The target is a C-type lysozyme inhibitor domain-containing protein from Fluviicola, possibly a single domain of it.

Target sequence: MKKNVLALLSILFLFSCGNNDSVFKKNRNMEFNCENDFKVHFKESTTITNSDSTTTISVSVKSKNLNEEYIMQQVRAASGVKYATKDGKFIFWEHQGEFSFGTEDSTYCLCE

Starting nanobody binder, numbered sequentially along the chain: EVQLVESGGGLVQAGGSLRLSCVASGITLSSNMNAWYRQPPGNERDWVATIFGSTLWYADSVKGRFTVSRDNAKNTLYLQMNSLEPEDTATYYCWDVTNGIWGQGTLVTVSS

All structures and outcomes here are computed predictions, judged at the binding interface, and none has been measured.

## Variant 1

What happens on mutating the binder's phenylalanine 52 to valine, in CDR2?

Prediction: The mutation is predicted to be very harmful. Phe52 rests against the target's Gln73, whereas the valine variant has no reliably modelled complex. A short, branched side chain may be unable to cover the same surface. The starting design remains the parent, the best design so far.

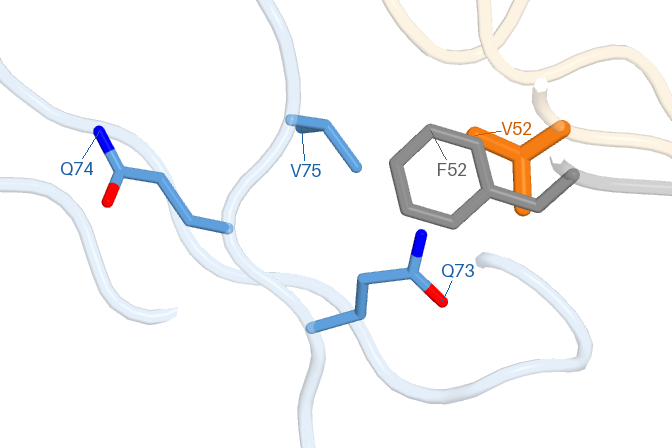
Phenylalanine 52 to valine, with the old side chain in gray, the new one in orange and the target's Gln73, Gln74 and Val75 in blue. Throughout, dashed lines are the polar contacts of just the one model drawn; the description keeps to bonds found in a majority of the models.

## Variant 2

How does the binder respond to asparagine 32 to aspartate, in CDR1?

Prediction: This is predicted to be helpful. Asn32 only grazes the target's Arg76, but Asp32 forms a salt bridge with it. The two side chains are nearly the same shape, so the gain probably comes from setting a negative charge beside the positive arginine. This variant becomes the parent.

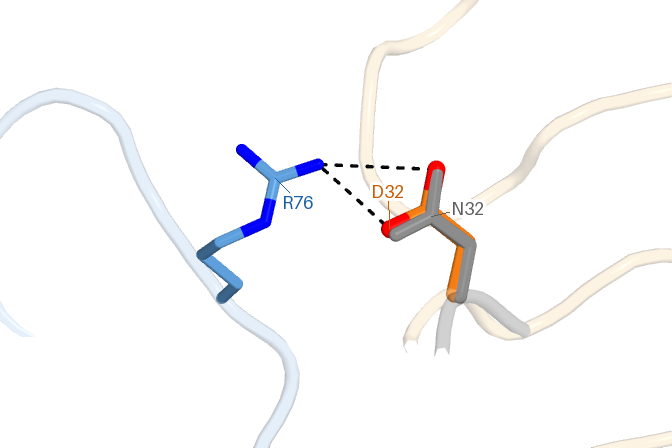
Asparagine 32 to aspartate, shown with the target's Arg76.

## Variant 3

What is the effect of phenylalanine 52 to tyrosine?

Prediction: The added hydroxyl is predicted to be harmful. In this parent, Phe52 lies against the target's Gln73 and Val75. Tyr52 keeps the Val75 contact and hydrogen bonds to the backbone of Gln74, but leaves Gln73. The new bond may not repay the lost packing and the cost of taking a hydroxyl out of water. Phe52 stays.

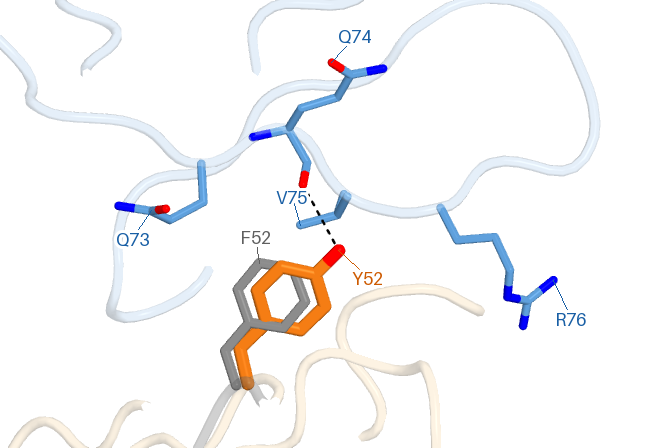
Phenylalanine 52 to tyrosine, shown with target residues Gln73 through Arg76.

## Variant 4

How does threonine 98 to lysine, in CDR3, affect the design?

Prediction: Lysine here is predicted to be very harmful. Thr98 sits against the target's Val75 and Arg76, and with Lys98 the binder's placement becomes uncertain. A long, positive side chain could both crowd this spot and repel Arg76. The parent is kept.

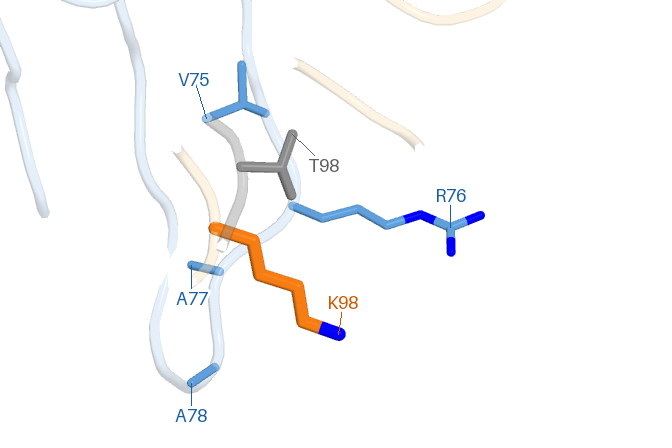
Threonine 98 to lysine, shown with the target's Val75, Arg76, Ala77 and Ala78.

## Variant 5

What does asparagine 99 to aspartate do in CDR3?

Prediction: It is predicted to be harmless, leaving the design about level with the parent. Asn99 brushes the target's Arg76, and Asp99 turns that into a salt bridge. The contacts do not explain why this brings no gain, though a charge pair exposed to water can be worth little. The mutation is not carried forward.

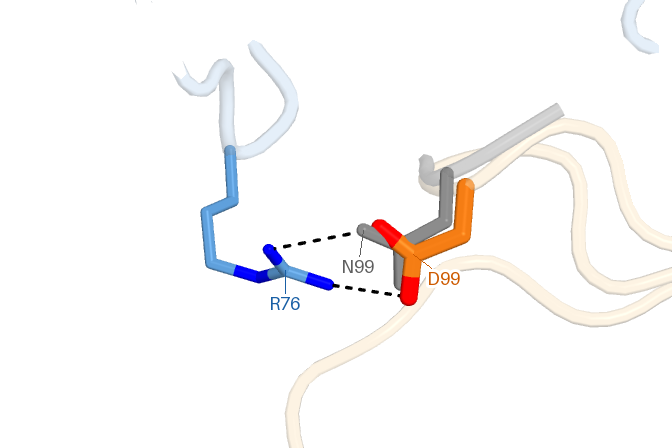
Asparagine 99 to aspartate, shown with the target's Arg76.

## Variant 6

What follows from combining aspartate 32 to asparagine, phenylalanine 52 to methionine, tryptophan 95 to glutamate and threonine 98 to lysine?

Prediction: Together they are predicted to be very harmful, and no dependable complex emerges. In the parent, Asp32 pairs with the target's Arg76, Phe52 covers Gln73 and Val75, Trp95 lies against Gly88 and Glu104, and Thr98 meets Val75 and Arg76. Lys98 is very harmful alone and could be enough to explain this. Glu95 might also repel the target's Glu104, but its share cannot be separated. None of the four is kept.

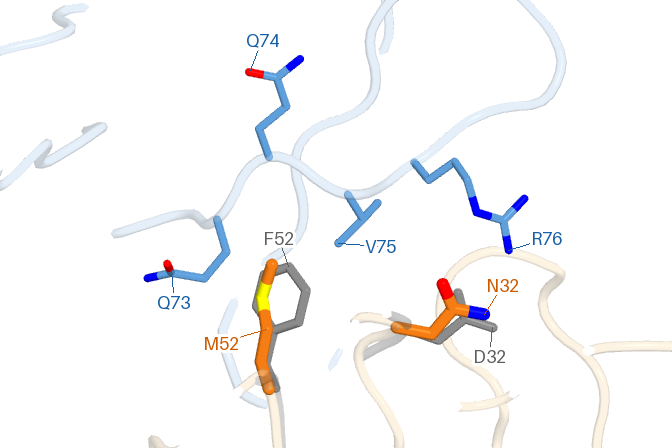
Phenylalanine 52 to methionine and aspartate 32 to asparagine, laid onto the parent's pose beside target residues Gln73 through Arg76.

## Variant 7

How does the binder fare with serine 31 to arginine, threonine 50 to alanine, phenylalanine 52 to leucine and threonine 98 to isoleucine?

Prediction: This set is predicted to be very harmful. The variant cannot be placed on the target with confidence, so only the parent's contacts offer clues. Ser31 is at the edge of the target's Arg76, where another arginine could be repelled. Thr50 hydrogen bonds to the backbone of Lys86, which an alanine side chain cannot do. The mutations at 52 and 98 also reshape the surfaces facing Gln73, Val75 and Arg76. No single cause can be picked out, and the parent stands.

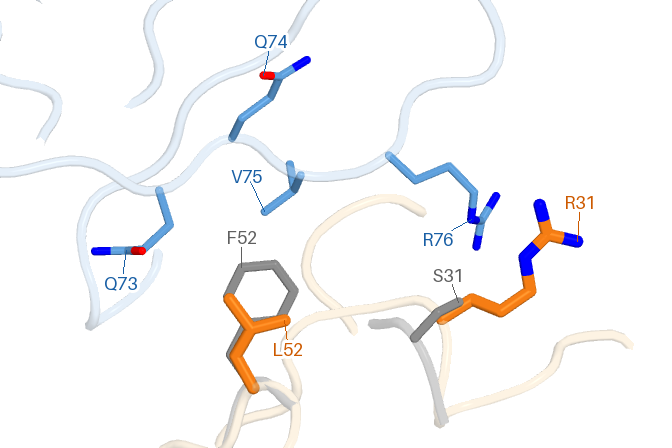
Phenylalanine 52 to leucine and serine 31 to arginine, laid onto the parent's pose beside target residues Gln73 through Arg76.

## Variant 8

What comes of aspartate 32 to asparagine, phenylalanine 52 to tyrosine, threonine 98 to serine and asparagine 99 to aspartate together?

Prediction: The combination is predicted to be harmless, with no clear gain. Position 32 trades its salt bridge with the target's Arg76 for a hydrogen bond, while Asp99 forms a salt bridge there. Ser98 hydrogen bonds to the Arg76 backbone in place of threonine's packing. Tyr52 bonds to the Gln74 backbone and this time retains both Gln73 and Val75. Gains and losses may cancel, with Asp99 perhaps standing in for the missing charge at 32. The parent is unchanged.

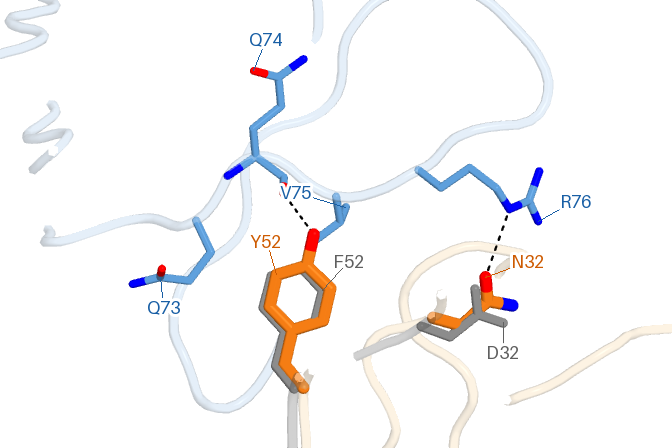
Phenylalanine 52 to tyrosine and aspartate 32 to asparagine, shown with target residues Gln73 through Arg76.

## Variant 9

What about serine 31 to aspartate, methionine 33 to leucine, phenylalanine 52 to leucine and asparagine 99 to aspartate?

Prediction: As a group, these are predicted to be harmful. Asp31 loses serine's faint contact with the target's Arg76, although Asp99 forms a salt bridge with that residue. Leu33 meets Gln73 and Val75 as methionine does, while Leu52 keeps Gln73 but loses Val75. The contacts do not single out a cause, and the group is dropped.

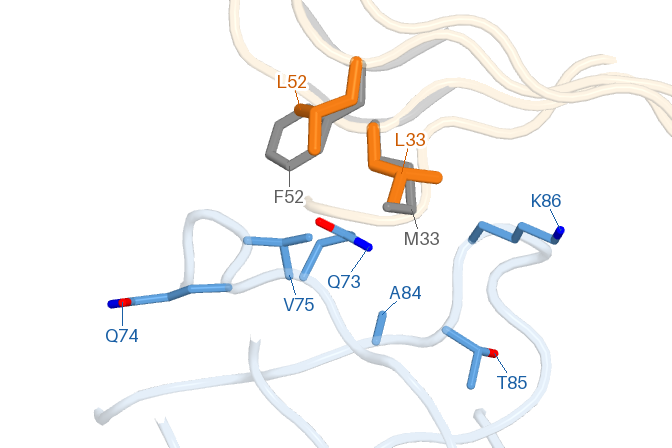
Methionine 33 to leucine and phenylalanine 52 to leucine, shown with the target's Gln73 through Val75 and Ala84 through Lys86.

## Variant 10

How does glycine 100 to serine, in CDR3, play out?

Prediction: The change is predicted to be harmless. Gly100 has no lasting contact with the target, and Ser100 only just reaches its Glu104. The binder's Asn99 also gains a hydrogen bond to Arg76. There seems to be room for a small polar side chain, but with no clear benefit the parent keeps its glycine.

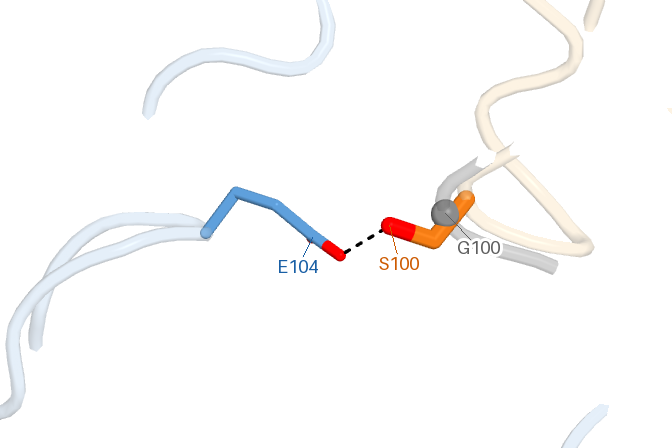
Glycine 100 to serine, shown with the target's Glu104.

## Variant 11

What does phenylalanine 52 to leucine do on its own?

Prediction: Leucine is predicted to be harmless. It holds the contact with the target's Gln73 and gives up the one with Val75, which suggests that a sizeable nonpolar side chain reaching Gln73 is enough. Since aspartate at 99 is also harmless alone, the loss in variant 9 probably involves Asp31, Leu33 or the way the mutations combine. The parent retains Phe52.

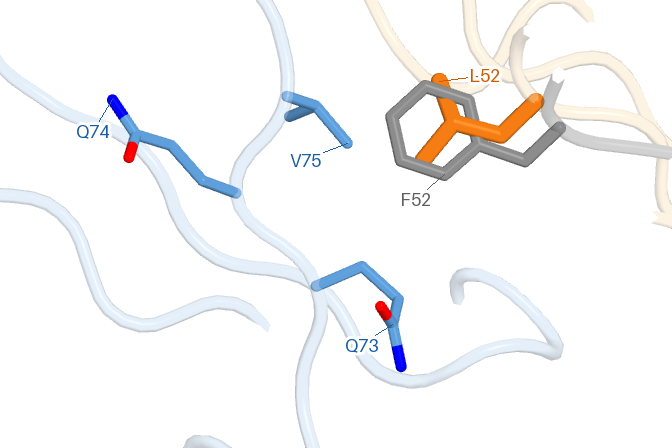
Phenylalanine 52 to leucine, shown with the target's Gln73, Gln74 and Val75.

## Variant 12

What results from serine 30 to glutamate, tryptophan 95 to lysine, threonine 98 to glycine and glycine 100 to serine?

Prediction: These mutations are predicted to be helpful together. Lys95 replaces tryptophan's packing against the target's Gly88 and Glu104 with a salt bridge to Glu104, and Ser100 hydrogen bonds to the same glutamate. Gly98 gives up threonine's contacts with Val75 and Arg76, and its backbone bonds to Lys82 in a target strand. Position 30 makes no steady contact before or after.

CDR1 also gains hydrogen bonds: the Thr28 backbone and Ser31 bond to the target's Arg76, and Asp32 bonds to that arginine's backbone. Meanwhile the binder's Phe52 leaves Val75 and its Val97 leaves Gly88. Removing the side chain at 98 may let Arg76 settle against CDR1, but no one mutation can take the credit. All four pass into the new parent.

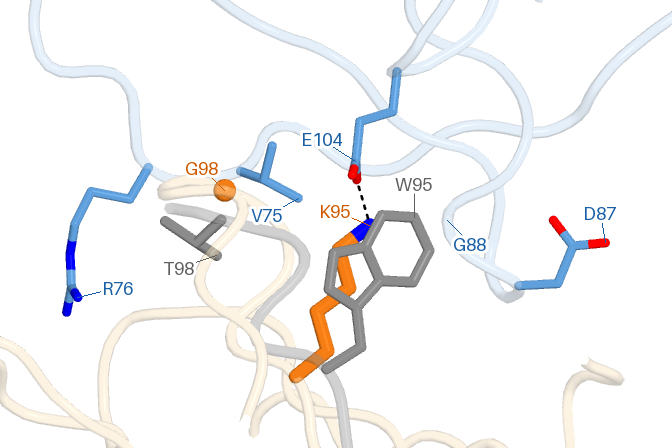
Tryptophan 95 to lysine and threonine 98 to glycine, shown with the target's Val75, Arg76, Asp87, Gly88 and Glu104.

## Variant 13

What is the effect of glycine 98 to asparagine?

Prediction: Asparagine is predicted to be harmful. Asn98 keeps the backbone bond to the target's Lys82, and adds packing against Val75 and a hydrogen bond to the Arg76 backbone. The binder's Val97 also returns to Gly88. However, Thr28 loses its bond to Arg76, and Asp32 loses both its packing there and its bond to the arginine's backbone. The new side chain seems to make its contacts at CDR1's expense. Gly98 stays.

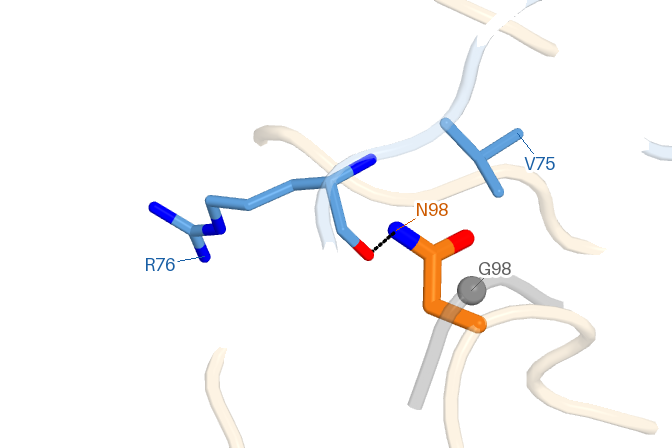
Glycine 98 to asparagine, shown with the target's Val75 and Arg76.

## Variant 14

And what of glycine 98 to serine?

Prediction: This mutation is predicted to be very harmful. In place of glycine's backbone bond to the target's Lys82, Ser98 makes only glancing contact with Val75, Arg76 and Lys82. Val97 regains Gly88, but Thr28, Ser31 and Asp32 all lose hydrogen bonds to Arg76. Serine is smaller than asparagine, so bulk alone is not the explanation; it may disturb CDR1 while offering less in return. The parent is kept.

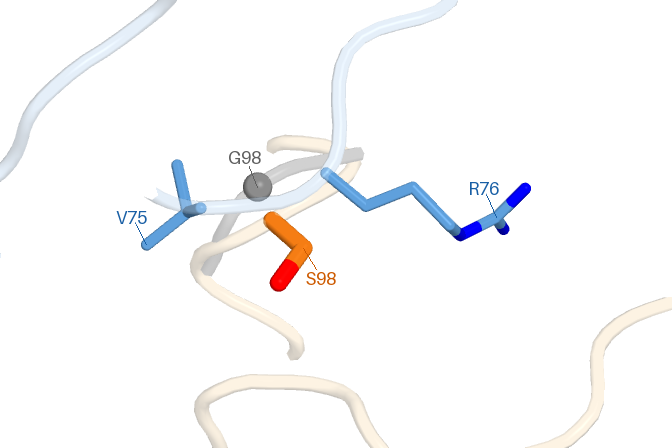
Glycine 98 to serine, shown with the target's Val75 and Arg76.

## Variant 15

How does asparagine 99 to aspartate fare in the current parent?

Prediction: Here it is predicted to be helpful. Asn99 lies against the target's Arg76, and Asp99 converts that contact into a salt bridge. The same mutation makes no difference in variant 5, so its value depends on its surroundings. Perhaps Arg76, now held by CDR1, is better placed to pair with it. This variant becomes the parent.

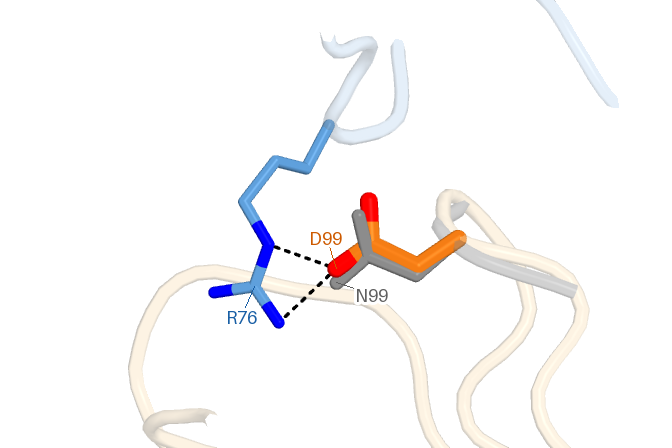
Asparagine 99 to aspartate, shown with the target's Arg76.

## Variant 16

What happens with methionine 33 to phenylalanine, in CDR1?

Prediction: The swap is predicted to be very harmful. Phe33 touches the same target residues as Met33, namely Gln73, Val75 and Lys86. Elsewhere, Ser31 loses its hydrogen bond to Arg76 and Phe52 loses contact with Gln74. A rigid ring may push its neighbors out of place where flexible methionine adapts. Met33 is retained.

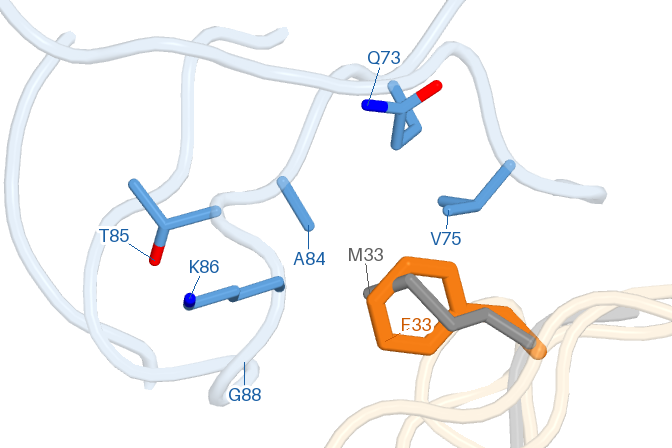
Methionine 33 to phenylalanine, shown with the target's Gln73, Val75, Ala84, Thr85, Lys86 and Gly88.

## Variant 17

What does glycine 98 to serine do with Asp99 beside it?

Prediction: Serine is again predicted to be very harmful. This time it keeps the backbone bond to the target's Lys82, rests against Val75 and Arg76, and hydrogen bonds to the Arg76 backbone, while Val97 regains Gly88. Yet Asp32 loses its own bond to that backbone, as it does in every replacement of Gly98 tried. That shared loss suggests glycine leaves Arg76 accessible to CDR1, though the contacts do not fully explain the size of the penalty. The parent stands.

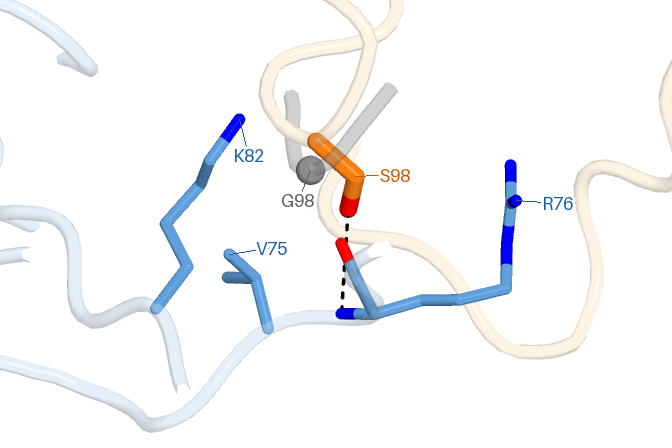
Glycine 98 to serine, shown with the target's Val75, Arg76 and Lys82.

## The final design

The best design is variant 15, predicted to be far better than the start and modelled with a confident interface. It carries serine 30 to glutamate, asparagine 32 to aspartate, tryptophan 95 to lysine, threonine 98 to glycine, asparagine 99 to aspartate and glycine 100 to serine.

Final sequence: EVQLVESGGGLVQAGGSLRLSCVASGITLESDMNAWYRQPPGNERDWVATIFGSTLWYADSVKGRFTVSRDNAKNTLYLQMNSLEPEDTATYYCKDVGDSIWGQGTLVTVSS

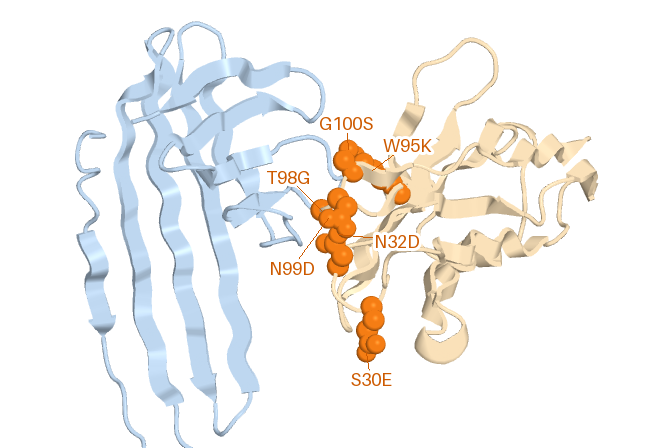
The whole final complex, with the target in pale blue, the binder in pale orange and the side chains that differ from the start as orange spheres.

## What this target wants from a binder

The predictions favor acidic and hydrogen-bonding groups around the target's Arg76. The binder's Asp32, Asp96 and Asp99 form salt bridges with it, supported by Ser31 and the Thr28 backbone. In this arrangement, position 98 does best as glycine, which bonds to the target's Lys82 through its backbone and appears to leave room for CDR1. The target's Glu104 is met by a positive Lys95 and by hydrogen bonds from Ser100 and Trp102, although the separate worth of Lys95 is untested.

Along the target's loop from Gln73 to Val75, the predictions favor flexible methionine at binder position 33 and a sizeable nonpolar residue at 52, either phenylalanine or, in an earlier parent, leucine. Near the target's Lys86 and Asp87, the binder's Trp47 and Trp57 supply packing while Tyr37 and Thr50 hydrogen bond to the backbone, though none of these is varied alone.

The predictions disfavor valine at 52, tyrosine there as a lone mutation, phenylalanine at 33 and lysine at 98. Once CDR1 holds Arg76, they also disfavor serine or asparagine at 98, whose new contacts come with the loss of existing hydrogen bonds to that arginine.